Biochemist: The target is phosphoribosylglycinamide formyltransferase from Alphaproteobacteria, possibly just one domain of it: MATKIAVIISGEGSNLQALINACADKEFPANIVLVISNNPEANGLKKADAAGIQREIIYEDRHSTRESFDEEMTDYMKSAGIDLICLAGFMRLFSPKFVNDWQDKIINIHPSLLPAFKGLNVHSRVLKMGTMFSGCTVHFVRPDVDDGPILIQSVVPVLPNDSKETLGARVLAQEHIIYPMAVRWIAENRVKVVSCHTEIQGSIKQPHSVINPYENS

The starting binder is a nanobody: QVQLVESGGGLVQAGGSLRLSCAASESLDDSYTVGWFRQAPGPEREFVATIVFDDNIKYYRNSVKGRFTISRDNAKNTVYLQMNNMKPEDTAVYYCAAREGYFTNPPEDYAYWGQGTQVTVSS

Predicted starting complex, target first:
Amino acid sequence: MATKIAVIISGEGSNLQALINACADKEFPANIVLVISNNPEANGLKKADAAGIQREIIYEDRHSTRESFDEEMTDYMKSAGIDLICLAGFMRLFSPKFVNDWQDKIINIHPSLLPAFKGLNVHSRVLKMGTMFSGCTVHFVRPDVDDGPILIQSVVPVLPNDSKETLGARVLAQEHIIYPMAVRWIAENRVKVVSCHTEIQGSIKQPHSVINPYENS
Amino acid sequence: QVQLVESGGGLVQAGGSLRLSCAASESLDDSYTVGWFRQAPGPEREFVATIVFDDNIKYYRNSVKGRFTISRDNAKNTVYLQMNNMKPEDTAVYYCAAREGYFTNPPEDYAYWGQGTQVTVSS
């Protein structure tokens, strides 16, 4: 049975589109069966419609607490038989209860090399601080924001004259690669969460060290 | 310390318009989310509209959608709430609030608050 995924969005949903593309391969062991947005204007809803995926909107003004909002979300996901929750630009805090009820079943992608540059406005902060590497991180969600067991990271160089837009695009291209990889590993039952770490089973290789800036010797 | 000052409140006839302003004491970078809340007679402040600076995503209470517009002017360090086609039920004290981080509804998740501005809609 293919893993049933819900994807949760607030905006453009470019990572949603990347997951849709991956799931179109019949060999991919997961299917997106539900898209949920807390924003009725999210362009990602159009991406769900174009792919024929059920989508639901949870309206903010129907809920005065995080717990109430999260209960409606849980109701949709349980009704759809969801096995894995993928956040794709979801701009809302979860209640601790929701995170605990779905422990180790929620993953997120963050546009930095966590634990560096948690939170928003990542690319501008990277450029301001003068770091020579940036990247993205797929991780399990725990009650603290941007603080859960890491599945995979991708590194990109920060280049001379980068803007937040050029750096952001470079990072986003890697997000679109590693997010489907993480989903595949989970769907293949290759991921074991051990306290604050993950162990990935199978043929997994490690990279060599990377240097930026680089000079030929 | 961020300080927020609301202005633009007052009395308006039903169907009329007002524009609220929220001036910040310092420039708020794109790590911030700024919103408007309101409190009618009763115990709770309710969410009205919010803008997430990082991606310019805007959230609206359903009862004000299509009538109210939130916007940001970076040059003036100001967030606006344009309120059109106002109804007596919009009568409340309106508060500007800010937080670092993602959107959230509960007022207790916002760190900085203005003093409020009274809006009264006559029938």

Where does it sit?

Structural biologist: The structures and outcomes here all come from computer prediction, not from an assay. The site is mostly loops, including the target's Ser10, Asn38 to Glu41, Phe90 to Leu93 and Gly119 to Asn121, with Glu60, Asp61, Arg66 and Lys164 on helices. All three of the nanobody's CDR loops take part, along with some framework. Numbering runs sequentially along each chain, not by an antibody scheme.

Biochemist: The binder's Ile57, in CDR2, rests against the target's Ser10. Is the I57A mutant predicted to out-bind the starting design?

Structural biologist: No, it falls far short, and its position on the target becomes uncertain. Alanine keeps only a methyl group, so it probably leaves a gap where isoleucine meets the loop.

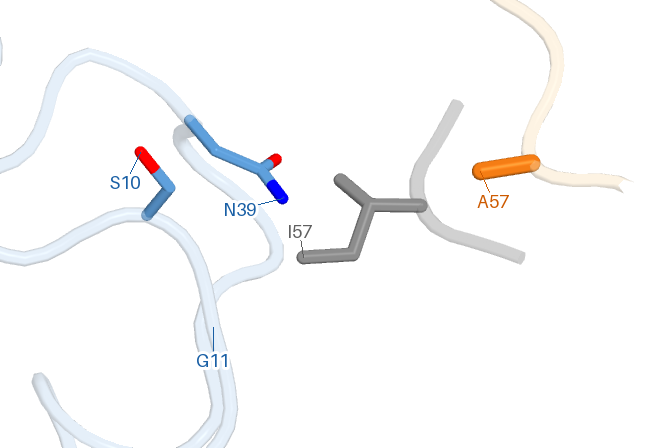
I57A beside the target's Ser10, Gly11 and Asn39, with the old side chain gray, the new one orange and target residues blue. Here and below, any dashes link polar atoms that lie close in one sampled model; the description keeps to bonds found in a majority of the models.

Biochemist: Thr104, in CDR3, only grazes the target's Arg66, Arg92 and Leu93. Is predicted binding up, down or flat after T104Y?

Structural biologist: Down sharply, with no dependable model of the complex. Light contact needn't mean spare room, and a tyrosine ring may be too large here.

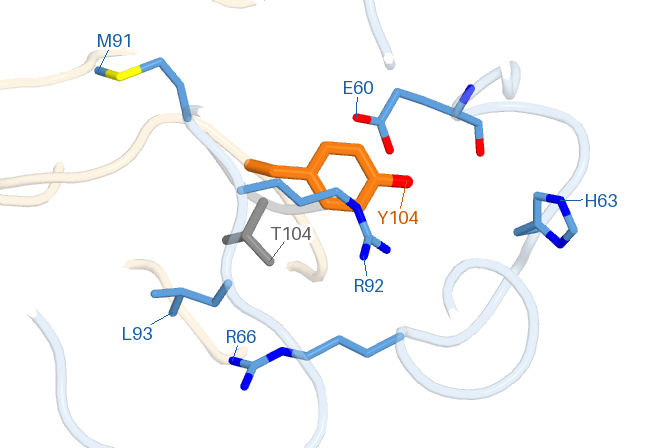
T104Y among the target's Arg66, Arg92 and Leu93.

Biochemist: Back to the binder's Ile57, against the target's Ser10. Is modelled binding preserved in I57K?

Structural biologist: No, it's greatly reduced, and the nanobody can't be placed reliably. Lysine has length, but it is unbranched and charged. Taken with alanine, that suggests a need for nonpolar bulk.

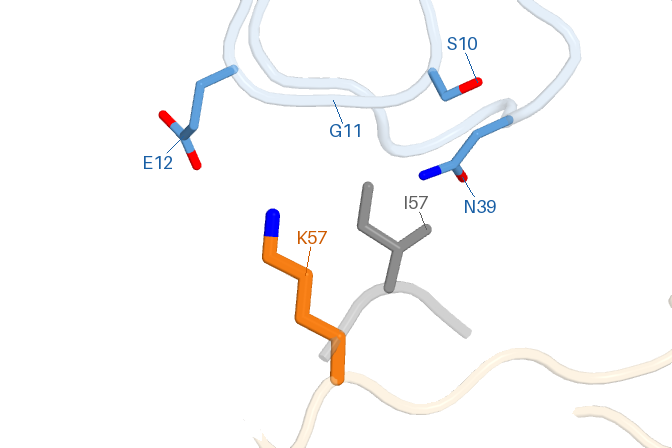
I57K near the target's Ser10, Gly11, Glu12 and Asn39.

Biochemist: Asn105, in CDR3, hydrogen-bonds to the backbone of the target's Glu60 and His63, and to the Glu60 side chain. Can N105W beat the starting design in the predictions?

Structural biologist: No, it falls well behind, and no clear binding arrangement emerges. Tryptophan is probably too bulky, and it can't reproduce the bonding pattern of a small amide.

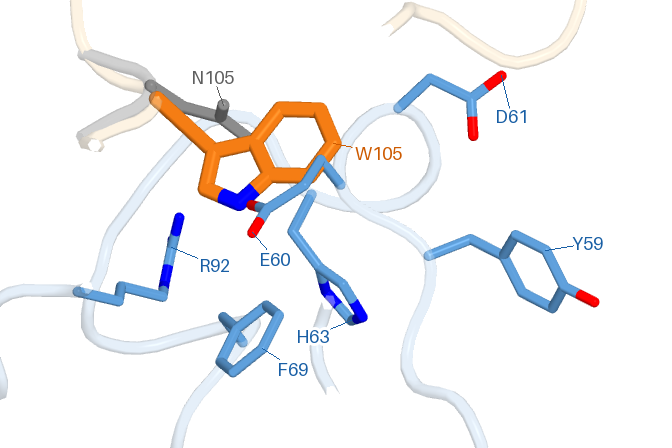
N105W laid onto the earlier design's pose, with the target's Glu60, His63, Phe69 and Arg92.

Biochemist: N105D keeps the shape of that asparagine bonded to the target's Glu60 and His63. Does computed binding rise, fall or hold?

Structural biologist: It falls. Asp105 makes a salt bridge with the target's Arg92, but also puts a negative charge near Glu60. Repulsion and the loss of the amide's hydrogen-bond donor likely outweigh the new pairing.

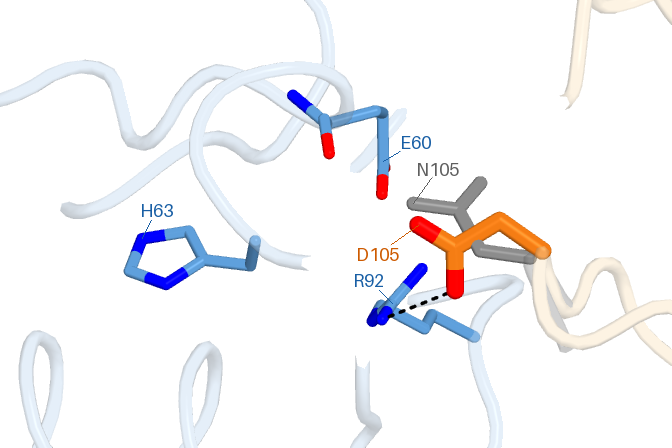
N105D with the target's Glu60, His63 and Arg92.

Biochemist: Phe103, in CDR3, lies against the target's Glu60 and shares a backbone hydrogen bond with Met91. Is binding expected to survive F103I?

Structural biologist: It's expected to weaken, and the new contacts are too uncertain to describe. Isoleucine has no flat ring and branches close to the backbone, either of which might unsettle this stretch of the loop.

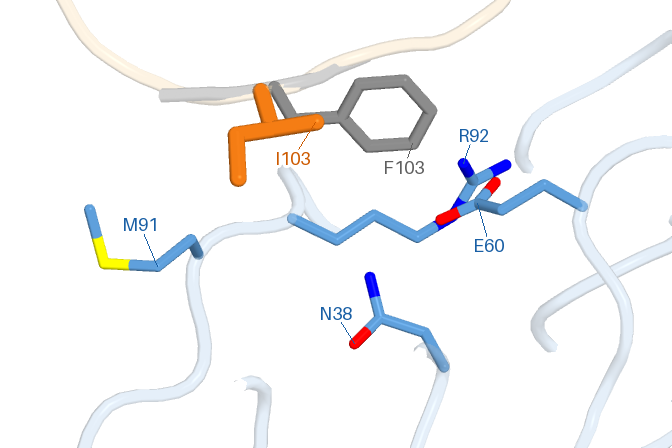
F103I beside the target's Asn38, Glu60, Met91 and Arg92.

Biochemist: Asp54, in CDR2, touches the target's Leu120 and hydrogen-bonds to the backbone of Asn121. Is D54G predicted to bind better than the start?

Structural biologist: No, far worse, with no trustworthy placement. Glycine removes the side chain and makes the backbone more flexible, and either could be responsible.

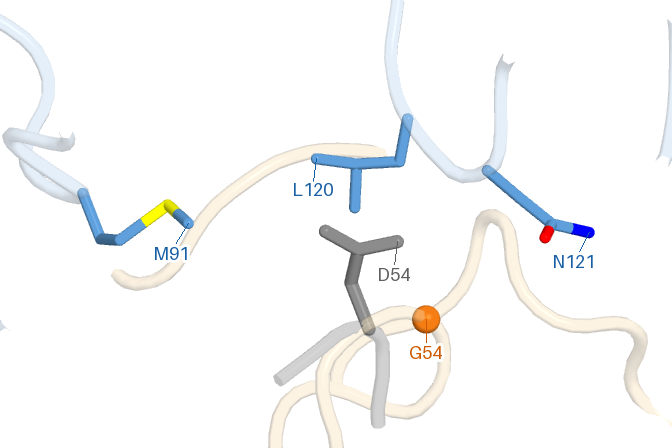
D54G near the target's Met91, Leu120 and Asn121.

Biochemist: Asp109, in CDR3, forms a salt bridge with the target's Arg66. Up, down or flat for modelled binding after D109E?

Structural biologist: Flat. Glutamate makes the same bridge, so the pairing seems to tolerate an extra methylene. The starting design remains the current lead.

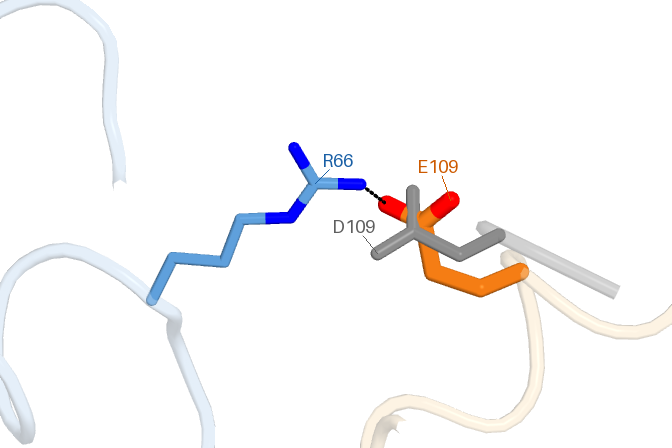
D109E with the target's Arg66.

Biochemist: Tyr102, in CDR3, leans on the target's Met91 and Leu120. Is predicted binding preserved in Y102K?

Structural biologist: Yes, essentially. Lys102 lies along the target's Met91 and Arg92 and hydrogen-bonds to the backbone of Phe90. Its long hydrocarbon stem may stand in for part of the ring while its tip finds a polar partner. With no gain, the mutation isn't kept.

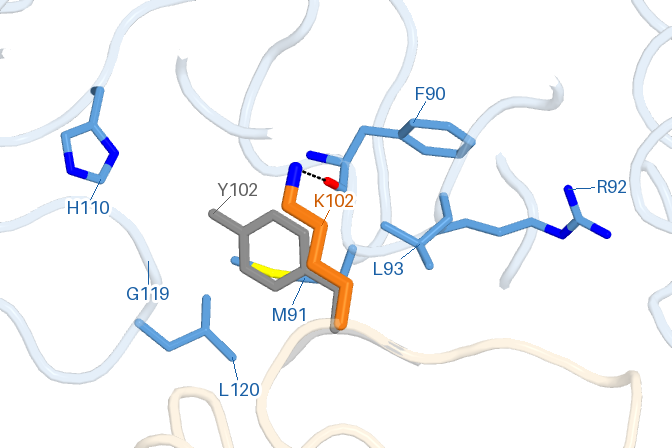
Y102K among the target's Phe90, Met91, Arg92 and Leu120.

Biochemist: N105L replaces the binder's asparagine that bonds to the target's Glu60 and His63. Is it expected to out-bind the current lead?

Structural biologist: No, it trails badly, and the complex is poorly defined. Leucine is close to asparagine in size, but its side chain makes no hydrogen bonds. With tryptophan and aspartate also losing, the amide itself appears to matter.

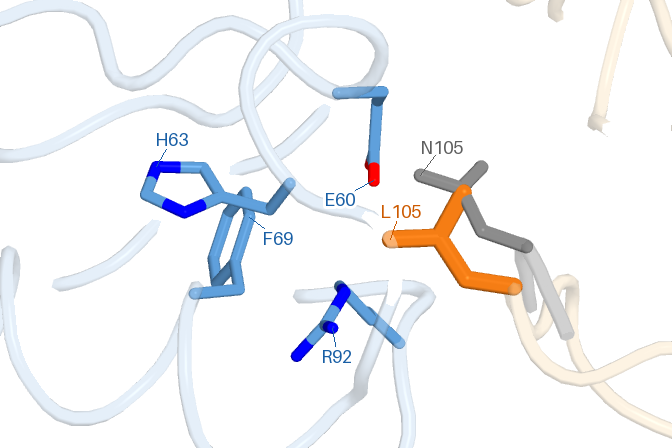
N105L with the target's Glu60, His63, Phe69 and Arg92.

Biochemist: F103Y adds a hydroxyl to the binder's Phe103, which contacts the target's Glu60 and the Met91 backbone. Does predicted binding go up, go down or stay flat?

Structural biologist: Up, and this mutant becomes the current lead. Tyr103 keeps those contacts, hydrogen-bonds to the target's Glu60, rests against Arg92 and adds a backbone-to-backbone bond with Leu93. The ring likely preserves the fit while the hydroxyl gives the carboxylate a donor, which may seat the loop better.

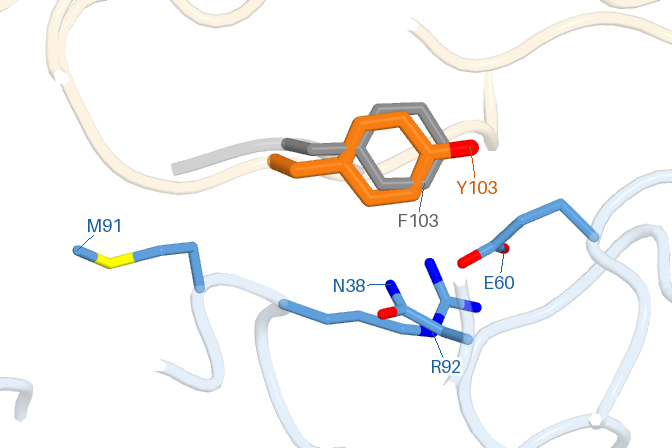
F103Y beside the target's Asn38, Glu60, Met91 and Arg92.

Biochemist: In this new lead, the binder's Thr104 sits against the target's Leu93. Does computed binding hold up with T104F?

Structural biologist: No, it drops steeply. Phe104 touches the target's Arg66 and Leu93, but the neighbouring binder residue, Tyr103, loses its backbone bond to Leu93 while gaining contact with Met91. A large ring may push the loop out of register, which would also fit T104Y.

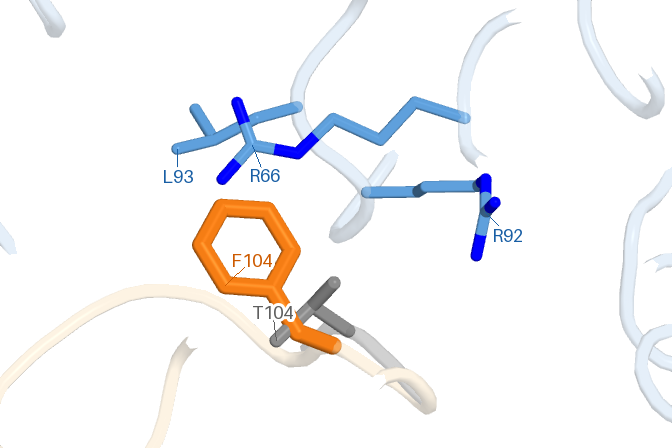
T104F with the target's Arg66, Arg92 and Leu93.

Biochemist: Pro106, in CDR3, now touches the target's Thr65. Can P106E bind better than the current lead, as modelled?

Structural biologist: No, it falls short. Glu106 forms a salt bridge with the target's Arg66 but lies near the like-charged Glu67. The binder also loses the contacts of Ile57 with Ser10 and Tyr59 with Asn38, and Tyr103's backbone bond to Met91. Proline's rigidity may help position the wider interface.

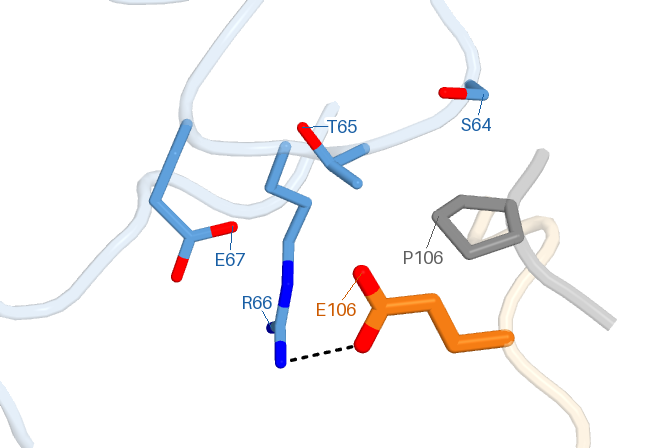
P106E near the target's Ser64, Thr65, Arg66 and Glu67.

Biochemist: D109Y changes the binder's aspartate paired with the target's Arg66. Which way does predicted binding move, if at all?

Structural biologist: Far down, leaving the binding geometry unresolved. Since glutamate is tolerated and tyrosine isn't, the negative charge probably matters, though the ring's bulk could contribute.

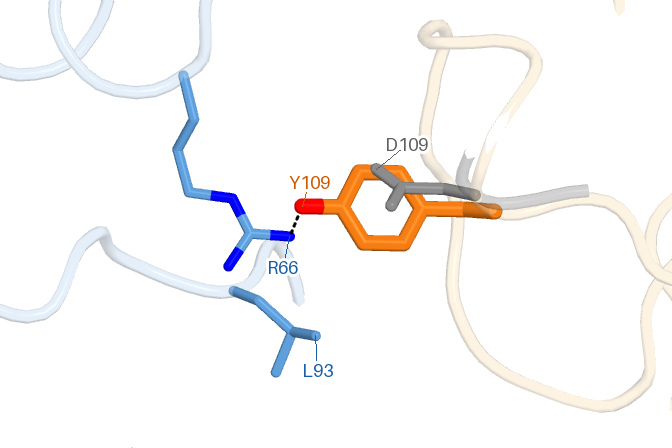
D109Y beside the target's Arg66 and Leu93.

Biochemist: Asp55, in CDR2, just brushes the target's Met91. Is modelled binding preserved when D55K reverses its charge?

Structural biologist: Preserved and improved, so the current lead is now F103Y+D55K. Lys55 has no consistent partner on the target. Elsewhere, the binder's Ile57 gains contact with Met91, and its Thr104 loses contact with Leu93. These contacts don't clearly explain the gain; an effect on loop shape or overall charge is possible.

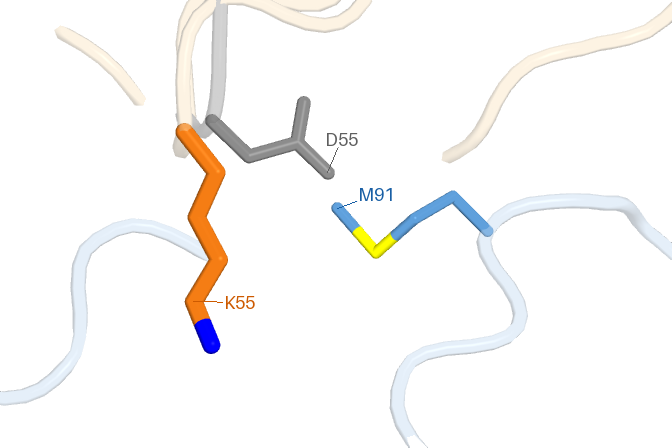
D55K with the target's Met91.

Biochemist: In that background, the binder's Pro106 only skims the target's Ser64. Is P106E predicted to out-bind the current lead here?

Structural biologist: No, it falls far short. Glu106 lies against the target's Arg66, with a salt bridge and a hydrogen bond to its backbone, and the binder's Asn62 gains packing against Asp61. But the binder's Ile57 leaves Ser10, its Lys65 loses packing against Glu41, and its Asn105 loses the bond to Glu60's backbone. Again, local gains seem to cost the fit elsewhere.

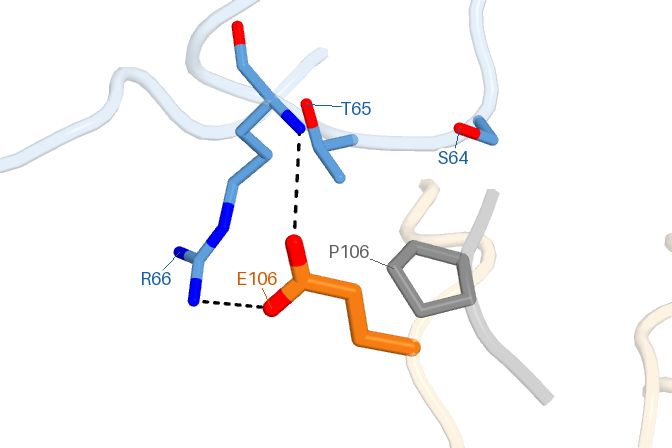
P106E near the target's Ser64, Thr65 and Arg66.

Biochemist: Val52, in CDR2, hardly reaches the target's Leu120. Is computed binding higher, lower or level after V52I?

Structural biologist: Higher, and the mutation joins the current lead. Ile52 meets the target's Met91, and the binder's Thr104 regains contact with Leu93. One extra carbon probably fills a small nonpolar gap while keeping valine's branched shape.

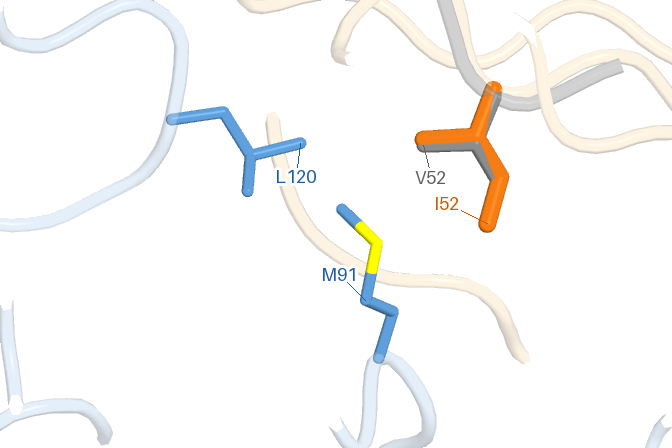
V52I beside the target's Met91 and Leu120.

Biochemist: The binder's Tyr102 now nestles among the target's Met91, Leu93, Gly119, Leu120 and Val145. Is predicted binding maintained with Y102H?

Structural biologist: No, it's much reduced. His102 keeps Met91, Leu93 and Leu120 but misses Gly119 and Val145. The binder also loses the contacts of Asp54 with Met91, Ile57 with Ser10 and Thr104 with Leu93. Histidine may be too short: lysine's tie, though in an earlier background, suggests that reach matters more than a ring.

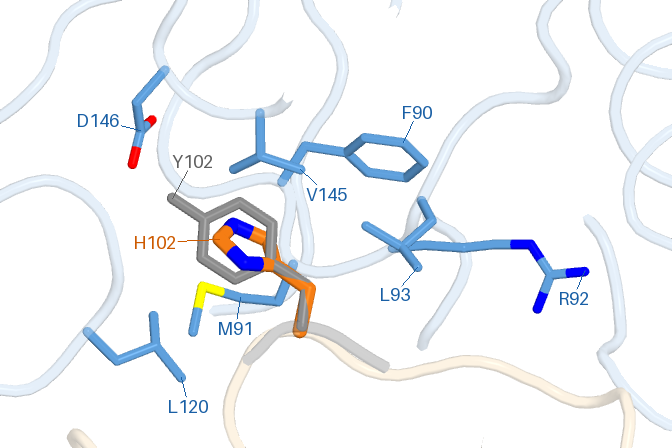
Y102H among the target's Met91, Leu93, Leu120 and Val145.

Biochemist: Which design comes out best overall?

Structural biologist: V52I+D55K+F103Y, which is predicted to bind far better than the start and has a confidently modelled interface. Its sequence is: QVQLVESGGGLVQAGGSLRLSCAASESLDDSYTVGWFRQAPGPEREFVATIIFDKNIKYYRNSVKGRFTISRDNAKNTVYLQMNNMKPEDTAVYYCAAREGYYTNPPEDYAYWGQGTQVTVSS

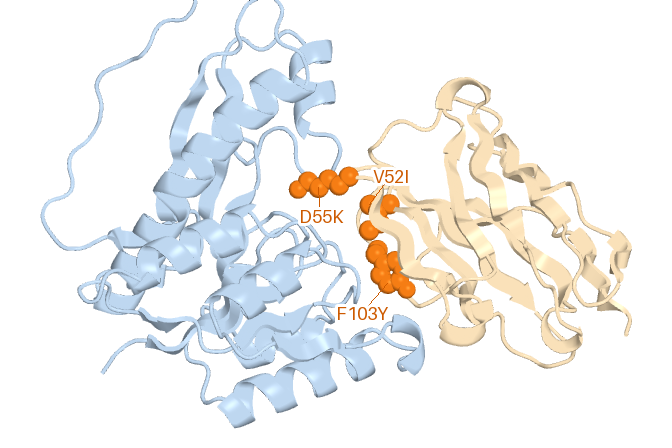
The whole final complex, with the target pale blue, the binder pale orange and the side chains that differ from the start as orange spheres.

Biochemist: So what does this target want from a binder?

Structural biologist: The predictions favor close nonpolar packing around the target's Met91, Leu93 and Leu120, bordered by well-matched polar contacts. In CDR2, that means isoleucine at 52 and 57 and keeping Asp54. Lysine is preferred to aspartate at 55 and touches Met91 in the final model, though its role is uncertain.

In CDR3, they favor a long side chain at 102, tyrosine at 103 to lie against the target's Glu60 and Arg92 while pairing with the Met91 and Leu93 backbone, and a compact threonine at 104. They also favor asparagine's amide at 105, proline at 106 and an acid at 109 facing the target's Arg66. The binder's Asp30 and Lys65 form salt bridges with the target's Lys164 and Glu41, and its Phe47, Tyr59 and Asn62 add contacts, but no mutant tests these.

The predictions argue against aromatic rings at 104 or 109, a tiny or positively charged residue at 57, glycine at 54, histidine at 102 and losing the ring at 103. They also argue against trading Asn105 or Pro106 for a new salt bridge, which appears to cost more than it adds.